Designing a minibinder against a ParB/Sulfiredoxin domain-containing protein

Target sequence: MKIIKLNPNQIITLNDYPLYNQKMLHKYLKKCKLGEKLPFIPVLTKVIVRKHFSDEILKKFNKFEKQNQTAKYFMLDGSHRTTALTLAGCKINAIIYEKDKDIINAKKLIVKGKIIENGTLNHNLEENCEILHKHFKEKPYFMTVEQKTKKMIKEKIITTDC

Starting binder sequence: SSEKKPKILKNLDSAKEQLKDQARAYLKPKKAEKLIKEIRKVYKKYLLKILDAKSDKERLKAYNKFMLDQYKLLSEFIPDEKILKRIFDGG

Modelled complex:
Amino acid sequence: MKIIKLNPNQIITLNDYPLYNQKMLHKYLKKCKLGEKLPFIPVLTKVIVRKHFSDEILKKFNKFEKQNQTAKYFMLDGSHRTTALTLAGCKINAIIYEKDKDIINAKKLIVKGKIIENGTLNHNLEENCEILHKHFKEKPYFMTVEQKTKKMIKEKIITTDC
Amino acid sequence: SSEKKPKILKNLDSAKEQLKDQARAYLKPKKAEKLIKEIRKVYKKYLLKILDAKSDKERLKAYNKFMLDQYKLLSEFIPDEKILKRIFDGG
Repeated sequence: MKIIKLNPNQIITLNDYPLYNQKMLHKYLKKCKLGEKLPFIPVLTKVIVRKHFSDEILKKFNKFEKQNQTAKYFMLDGSHRTTALTLAGCKINAIIYEKDKDIINAKKLIVKGKIIENGTLNHNLEENCEILHKHFKEKPYFMTVEQKTKKMIKEKIITTDC
Repeated sequence: SSEKKPKILKNLDSAKEQLKDQARAYLKPKKAEKLIKEIRKVYKKYLLKILDAKSDKERLKAYNKFMLDQYKLLSEFIPDEKILKRIFDGG
């Protein structure tokens, strides 16, 4: 089980654009500005995830990857936290799942407040990859956390002065 | 106004998609797809109400009712208030 600090351009975000809970976003942003650590962001390596993509989705991902070579991880959860961290200029503390045991061990961190309980903790590595495949099959476009945050600022969905 | 109408429609779509992801994350595949079908029905209902609304106040009211109805729906499949709160608070 591996904990790593990532830049927002290293993480491929979820297609839940725009964020719908502005109150929670502002709560996380306030915590970030006070120097508080947020719970770890669960991620999968792009190498593991792409094995589960259909040829159609893989073609679109390869096009995105050529323009975004810094992107190395898919996130499973944390759209509000990663947006808040990006707005605050903070790196993102991520927990990497490379095998089933990593997910089992991550579940033990819920009681310590280092992981937010999320339904992806009830699935093994293969099942989580398939959840992401279904997600991107329905919305076949890719953005980094950095790109999504910048787009939300540009479209005035969120502000930098929270 | 027409500008506020597109923004609230994007929010409606985004909330629907995030709830679908949560259904797949918390439920086994067959039950998740059953819930997703119902999530889409609630989405379609409030999409029409928002398109028919005559003011931004009416659109916001419809959006808030959409979120409440989705909460009630998800509570039928995931009867755990702590989990539901986390789903609707976002991650």

Every structure and binding outcome described here is a computational prediction, not a measurement.

1. Q: What do Y26H and D89F do to the starting design? A: Predicted binding is reduced, so neither is kept. Binder Y26 lies against target N118 and G119 and hydrogen-bonds to the G119 backbone, while binder D89 touches target M24 and bonds through its backbone to target N21. The variant cannot be placed reliably on the target. The smaller ring at 26 or the bulkier, uncharged residue at 89 could be responsible.

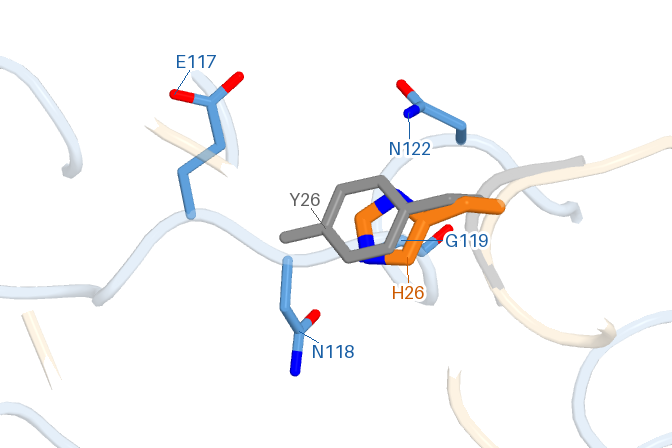
Y26H near target E117, N118, G119 and N122, with the old side chain gray, the new one orange and target residues blue. Dashes in these pictures mark polar contacts in a single prediction; the discussion ignores those that don't recur across predictions.

2. Q: How does the starting design fare with D13N and L27I? A: It becomes a poorer predicted binder, and both mutations are dropped. Binder D13 forms a salt bridge with target K139, which neutral asparagine cannot reproduce, and binder L27 only grazes target H123. Losing the charge is a plausible cause, but the variant's position is too uncertain to show its contacts.

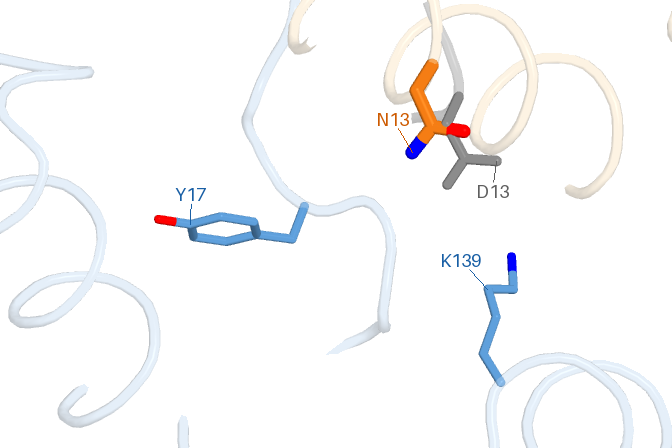
D13N with target Y17 and K139.

3. Q: What follows from N11Q and Q18H? A: Predicted binding is greatly improved, and both carry forward in the best design so far. Like the glutamine before it, binder H18 rests against target Y20 and hydrogen-bonds to it. Binder Q11 brushes target L19 and Y20 as well as P18, while the backbone of binder F88 loses its bond to target N21. A rigid histidine ring may suit the tyrosine better than a flexible amide, but these small changes do not explain so large a gain or show which mutation supplies it.

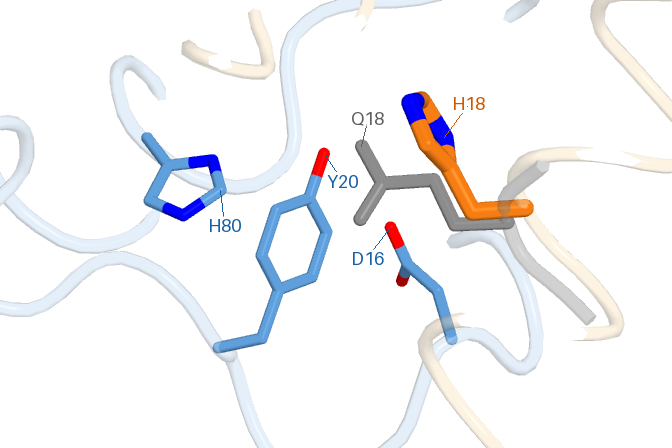
Q18H with target D16, Y20 and H80.

4. Q: How do L60K and G91L affect the best design so far? A: They make it a far poorer predicted binder and are discarded. Binder L60 has no persistent target contact, whereas the terminal G91 hydrogen-bonds through its backbone to target R81. No dependable placement emerges for the variant. Leucine might crowd the chain end, or lysine might unsettle the binder's third helix.

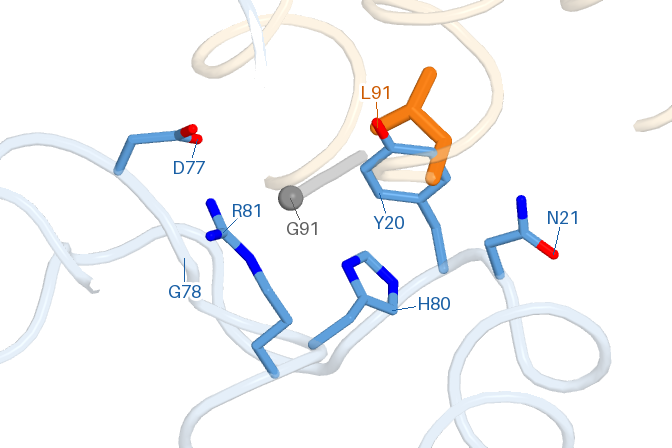
G91L laid onto the earlier design's pose, near target D77, G78, H80 and R81.

5. Q: What happens with A25V and E33D? A: Predicted binding is essentially unchanged, and neither is adopted. Binder V25 keeps alanine's contact with target G119 and its backbone bond to target H123, and also reaches target T120 and I131. Binder position 33 makes no lasting contact with either side chain. The bond from binder F88 to target N21 returns, yet the added contacts bring no clear benefit.

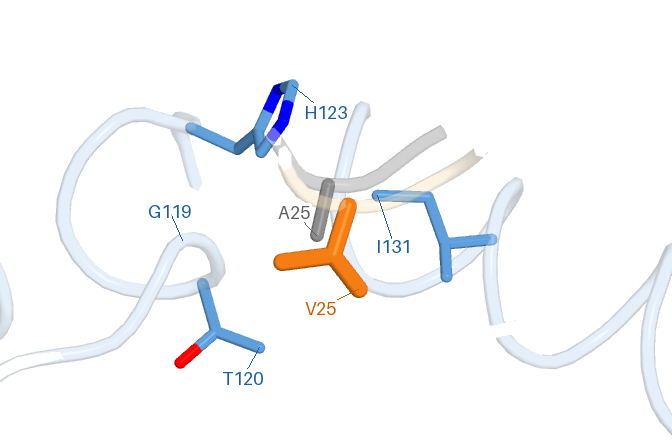
A25V with target G119, T120, H123 and I131.

6. Q: What comes of pairing A25V with G91D? A: The variant is a comparable predicted binder, so the best design so far stands. Binder V25 again reaches target T120 and I131. Binder D91 trades glycine's backbone bonds to target R81 for a salt bridge with it, and touches and hydrogen-bonds to target Y28. Binder E33 also gains a salt bridge with target K134. The new interactions may simply offset those given up.

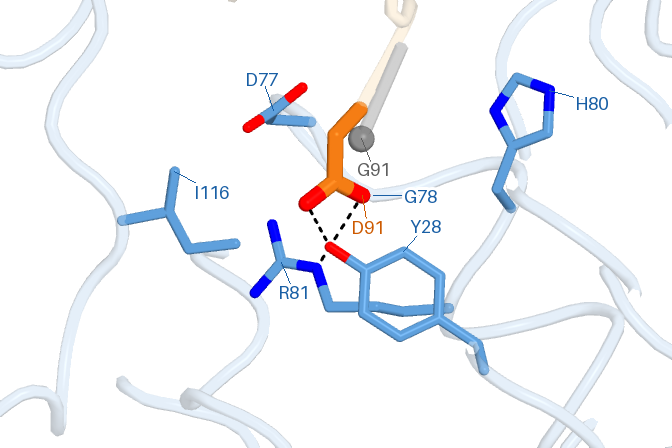
G91D with target Y28, H80, R81 and I116.

7. Q: What is the effect of K7D and G91S? A: Predicted binding is sharply reduced, and both are rejected. Binder K7 lies against target I157, and binder G91 bonds to target R81; the variant's contacts cannot be read with confidence. Aspartate reverses the charge at 7 and lacks lysine's long hydrocarbon stem, which may matter beside an isoleucine, although the serine could also contribute.

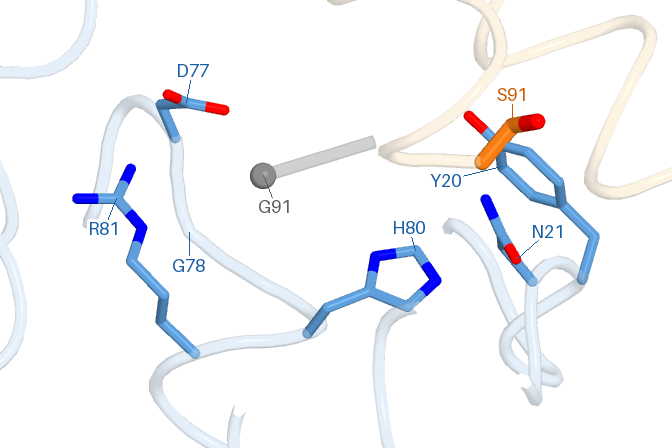
G91S laid onto the earlier design's pose, near target D77, G78, H80 and R81.

8. Q: How does the design respond to S14A and I83F? A: It is a much poorer predicted binder, so the pair is dropped. Binder S14 nestles against target D16, Y17 and P18 and hydrogen-bonds to their backbone, while binder I83 only skims target E117. The variant has no trustworthy placement. Alanine lacks the hydroxyl that suits an exposed loop backbone, and phenylalanine may be too bulky at 83; this round cannot separate the two.

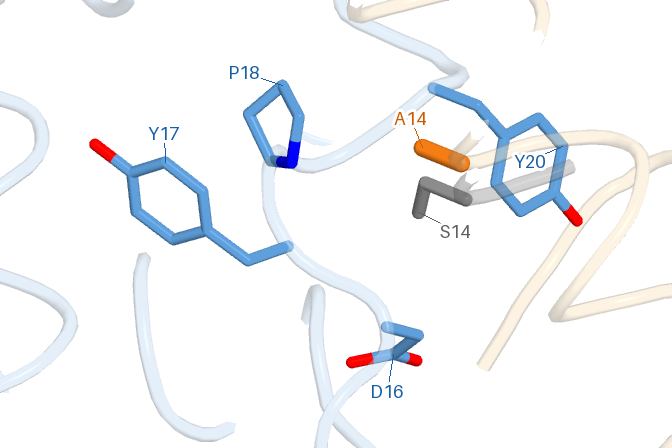
S14A with target D16, Y17, P18 and Y20.

9. Q: What do E17L and Y26I change? A: Predicted binding is reduced, and neither is kept. Binder E17 touches target K139 but sits near the like-charged target E138. Leucine removes that repulsion and contacts target N15, H135, E138 and K139. Binder I26, however, loses tyrosine's packing and hydrogen bond, merely brushing target G119 and H123. Binder D13 also loses its salt bridge, and binder M67 and I87 lose their interactions with target Y20. These losses probably outweigh any gain at 17.

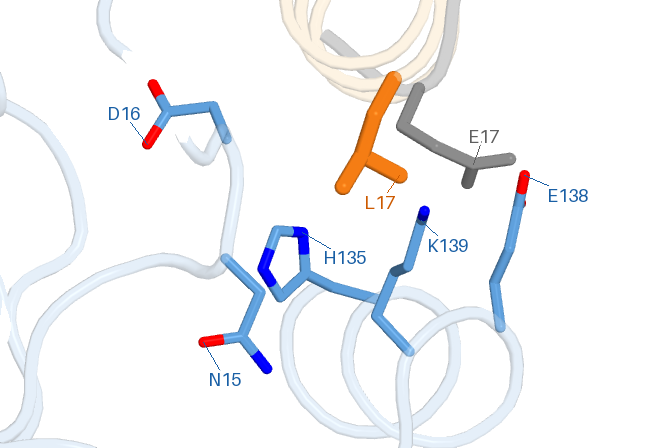
E17L with target N15, D16, H135, E138 and K139.

10. Q: What about E17A and Y26L? A: This is a far poorer predicted binder and is set aside. Its position on the target is unresolved. Alanine offers target K139 less surface than binder E17 does, and leucine cannot supply tyrosine's side-chain hydrogen bonding near target G119. The result fits a preference for tyrosine at 26 without isolating it.

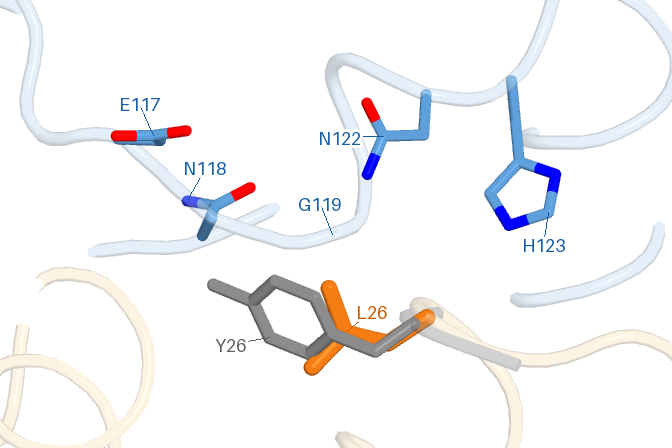
Y26L with target N118, G119, N122 and H123.

11. Q: How do A25T and G91E fare? A: They reduce predicted binding and are not carried forward. Binder T25 keeps alanine's contacts and adds target T120. Binder E91 reaches target I116 and still bonds through its backbone to target R81, but loses the link between their backbones. Binder S14 also stops resting against target Y17. The longer terminal side chain may shift the binder, though threonine could share the blame.

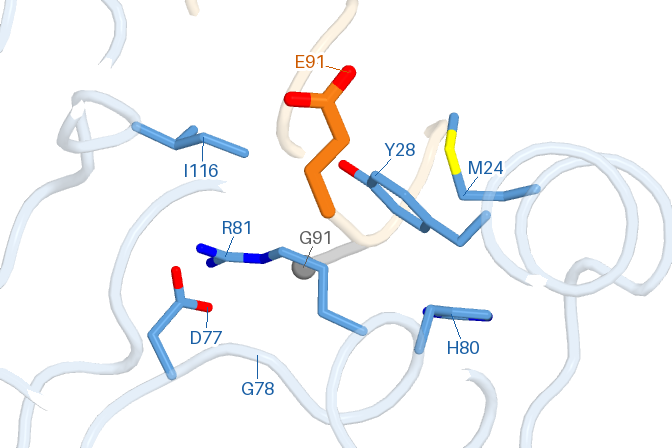
G91E with target Y28, H80, R81 and I116.

12. Q: What results from Y63F and G90V? A: The design is a poorer predicted binder, and both are dropped. Binder Y63 lightly touches target Y20, and binder G90 lightly touches target Y20 and H80; neither replacement holds a contact. Binder D89 loses its bond to target N21, and binder G91 its bond to the target R81 backbone. Glycine may allow the tail a shape that branched valine resists.

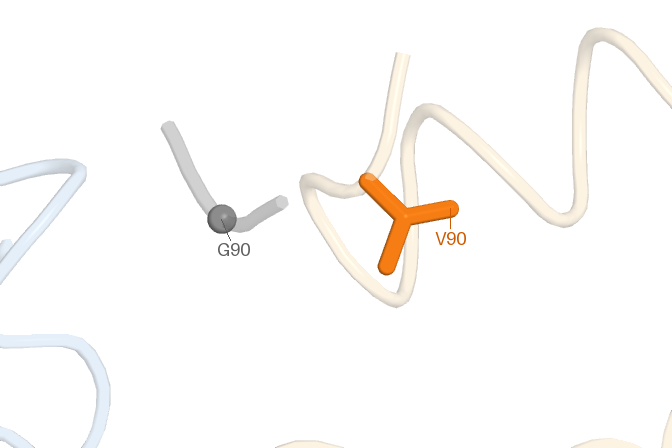
G90V with the old binder laid onto the new pose and no target residue close enough to draw.

13. Q: Where do D21G and Y63M leave the design? A: Predicted binding stays about the same, so the best design so far is retained. Binder D21 touches and hydrogen-bonds to target H135, but neither G21 nor M63 engages the target steadily. Binder K10, Q11 and G91 gain contacts with target I157, L19 and H80 respectively, while binder S14 loses its bonds to target D16 and P18. The aspartate seems dispensable, at least with these adjustments.

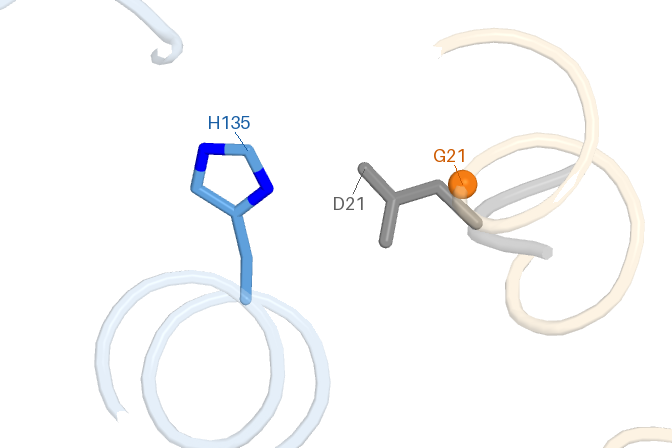
D21G with target H135.

14. Q: What do R24W and Y26F do together? A: Predicted binding is greatly reduced, and neither survives. Binder R24 lies along target K134, despite their like charges, and forms a salt bridge with target E138. Tryptophan cannot make that bridge, and phenylalanine lacks the hydroxyl of binder Y26. Either loss could matter, but the modelled complex is too uncertain to tell.

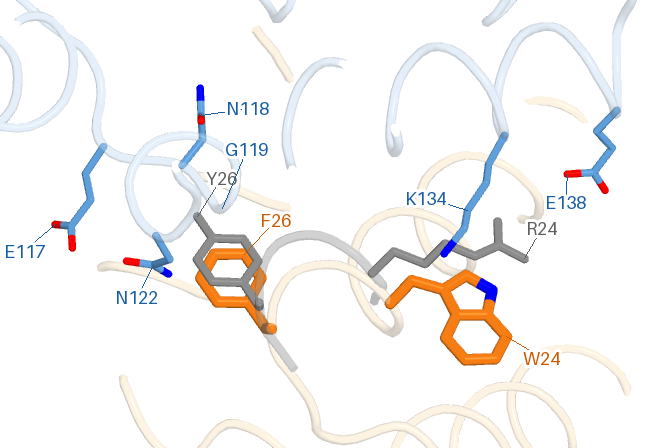
Y26F and R24W with target N118, G119, K134 and E138.

15. Q: How does a round with R24Q and G91S turn out? A: It yields a poorer predicted binder, which is not kept. Binder Q24 only grazes target H123, I131 and K134, and the salt bridge to target E138 is gone. Binder S91 preserves the backbone bonds to target R81 and adds a hydrogen bond to target D77. The contacts therefore suggest that losing arginine is the likelier cost.

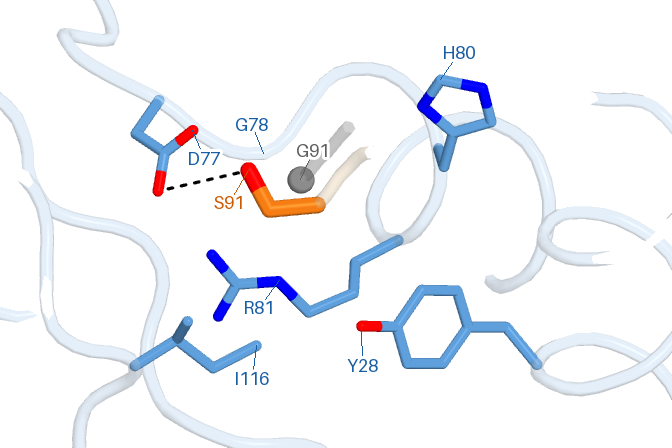
G91S with target Y28, D77, H80 and R81.

16. Q: What happens with D21F and G91D? A: The variant is a far better predicted binder and becomes the best design so far. Where binder D21 meets only target H135, F21 nestles among target L14, T120, I131, L132 and H135, a largely nonpolar patch suited to an aromatic ring. Binder D91 exchanges the bonds to target R81 for a hydrogen bond to target Y28 and contact with target I116. Binder R24 also gains contact with target I131, and the binder G90 backbone bonds to target H80. Since G91D brings no clear gain alongside A25V in round 6, F21 is the likelier driver, though it is not tested alone.

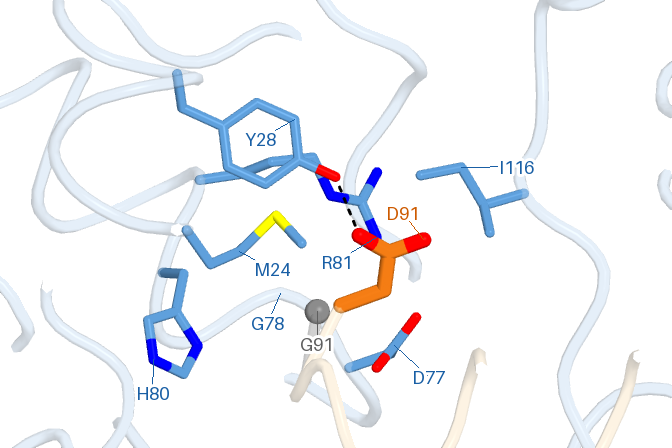
G91D with target M24, Y28, H80, R81 and I116.

17. Q: What is the effect of E33A and R86K? A: Predicted binding is about unchanged, and neither is adopted. Binder A33 gives up a faint contact with target K134. Binder R86 lies against target E117, with a salt bridge and a hydrogen bond to its backbone, whereas K86 hardly reaches it. That pairing apparently contributes less than its contacts suggest.

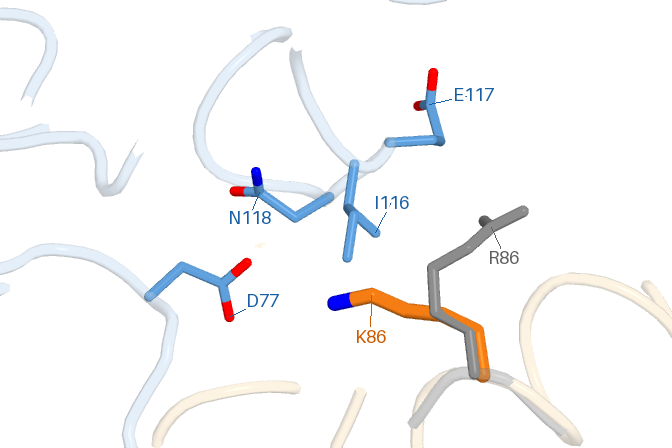
R86K with target D77, I116, E117 and N118.

The best design overall comes from round 16. It carries N11Q, Q18H, D21F and G91D, is a far better predicted binder than the starting design, and has a confidently modelled interface.

Final binder sequence: SSEKKPKILKQLDSAKEHLKFQARAYLKPKKAEKLIKEIRKVYKKYLLKILDAKSDKERLKAYNKFMLDQYKLLSEFIPDEKILKRIFDGD

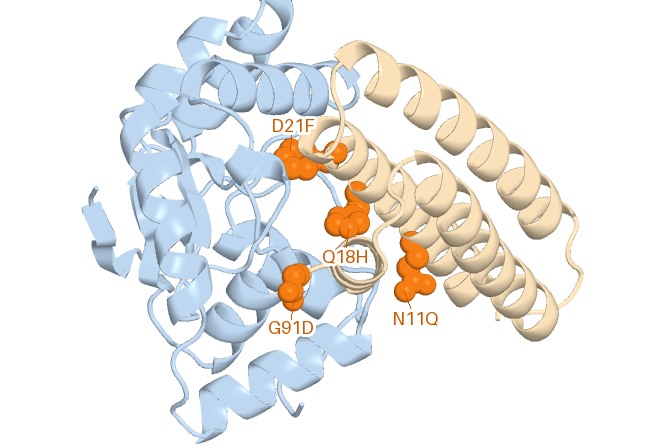
The whole final complex, with the target pale blue, the binder pale orange and side chains that differ from the start as orange spheres.

The predictions favor an interface carried mainly by the binder's first helix. They point to an aromatic side chain at binder position 21 for the patch around target L14, I131 and L132, and to a hydrogen-bonding ring at 18, accompanied by glutamine at 11, beside target Y20. They also favor keeping a small hydroxyl side chain at 14 for the target's D16 to P18 loop, tyrosine at 26 for target N118 and G119, an acid at 13 for target K139, and arginine at 24 for target E138. At the binder's tail, the favored combination is glycine at 90, near target H80, and aspartate at 91, reaching target Y28.

The predictions argue against replacing binder Y26, removing the charge at 13 or 24, reversing it at 7, or placing valine at 90 or leucine, glutamate or serine at 91. Extra contact alone, as with valine at 25, does not ensure better predicted binding. Because every mutation is tested with a partner, each preference at a single position remains an inference.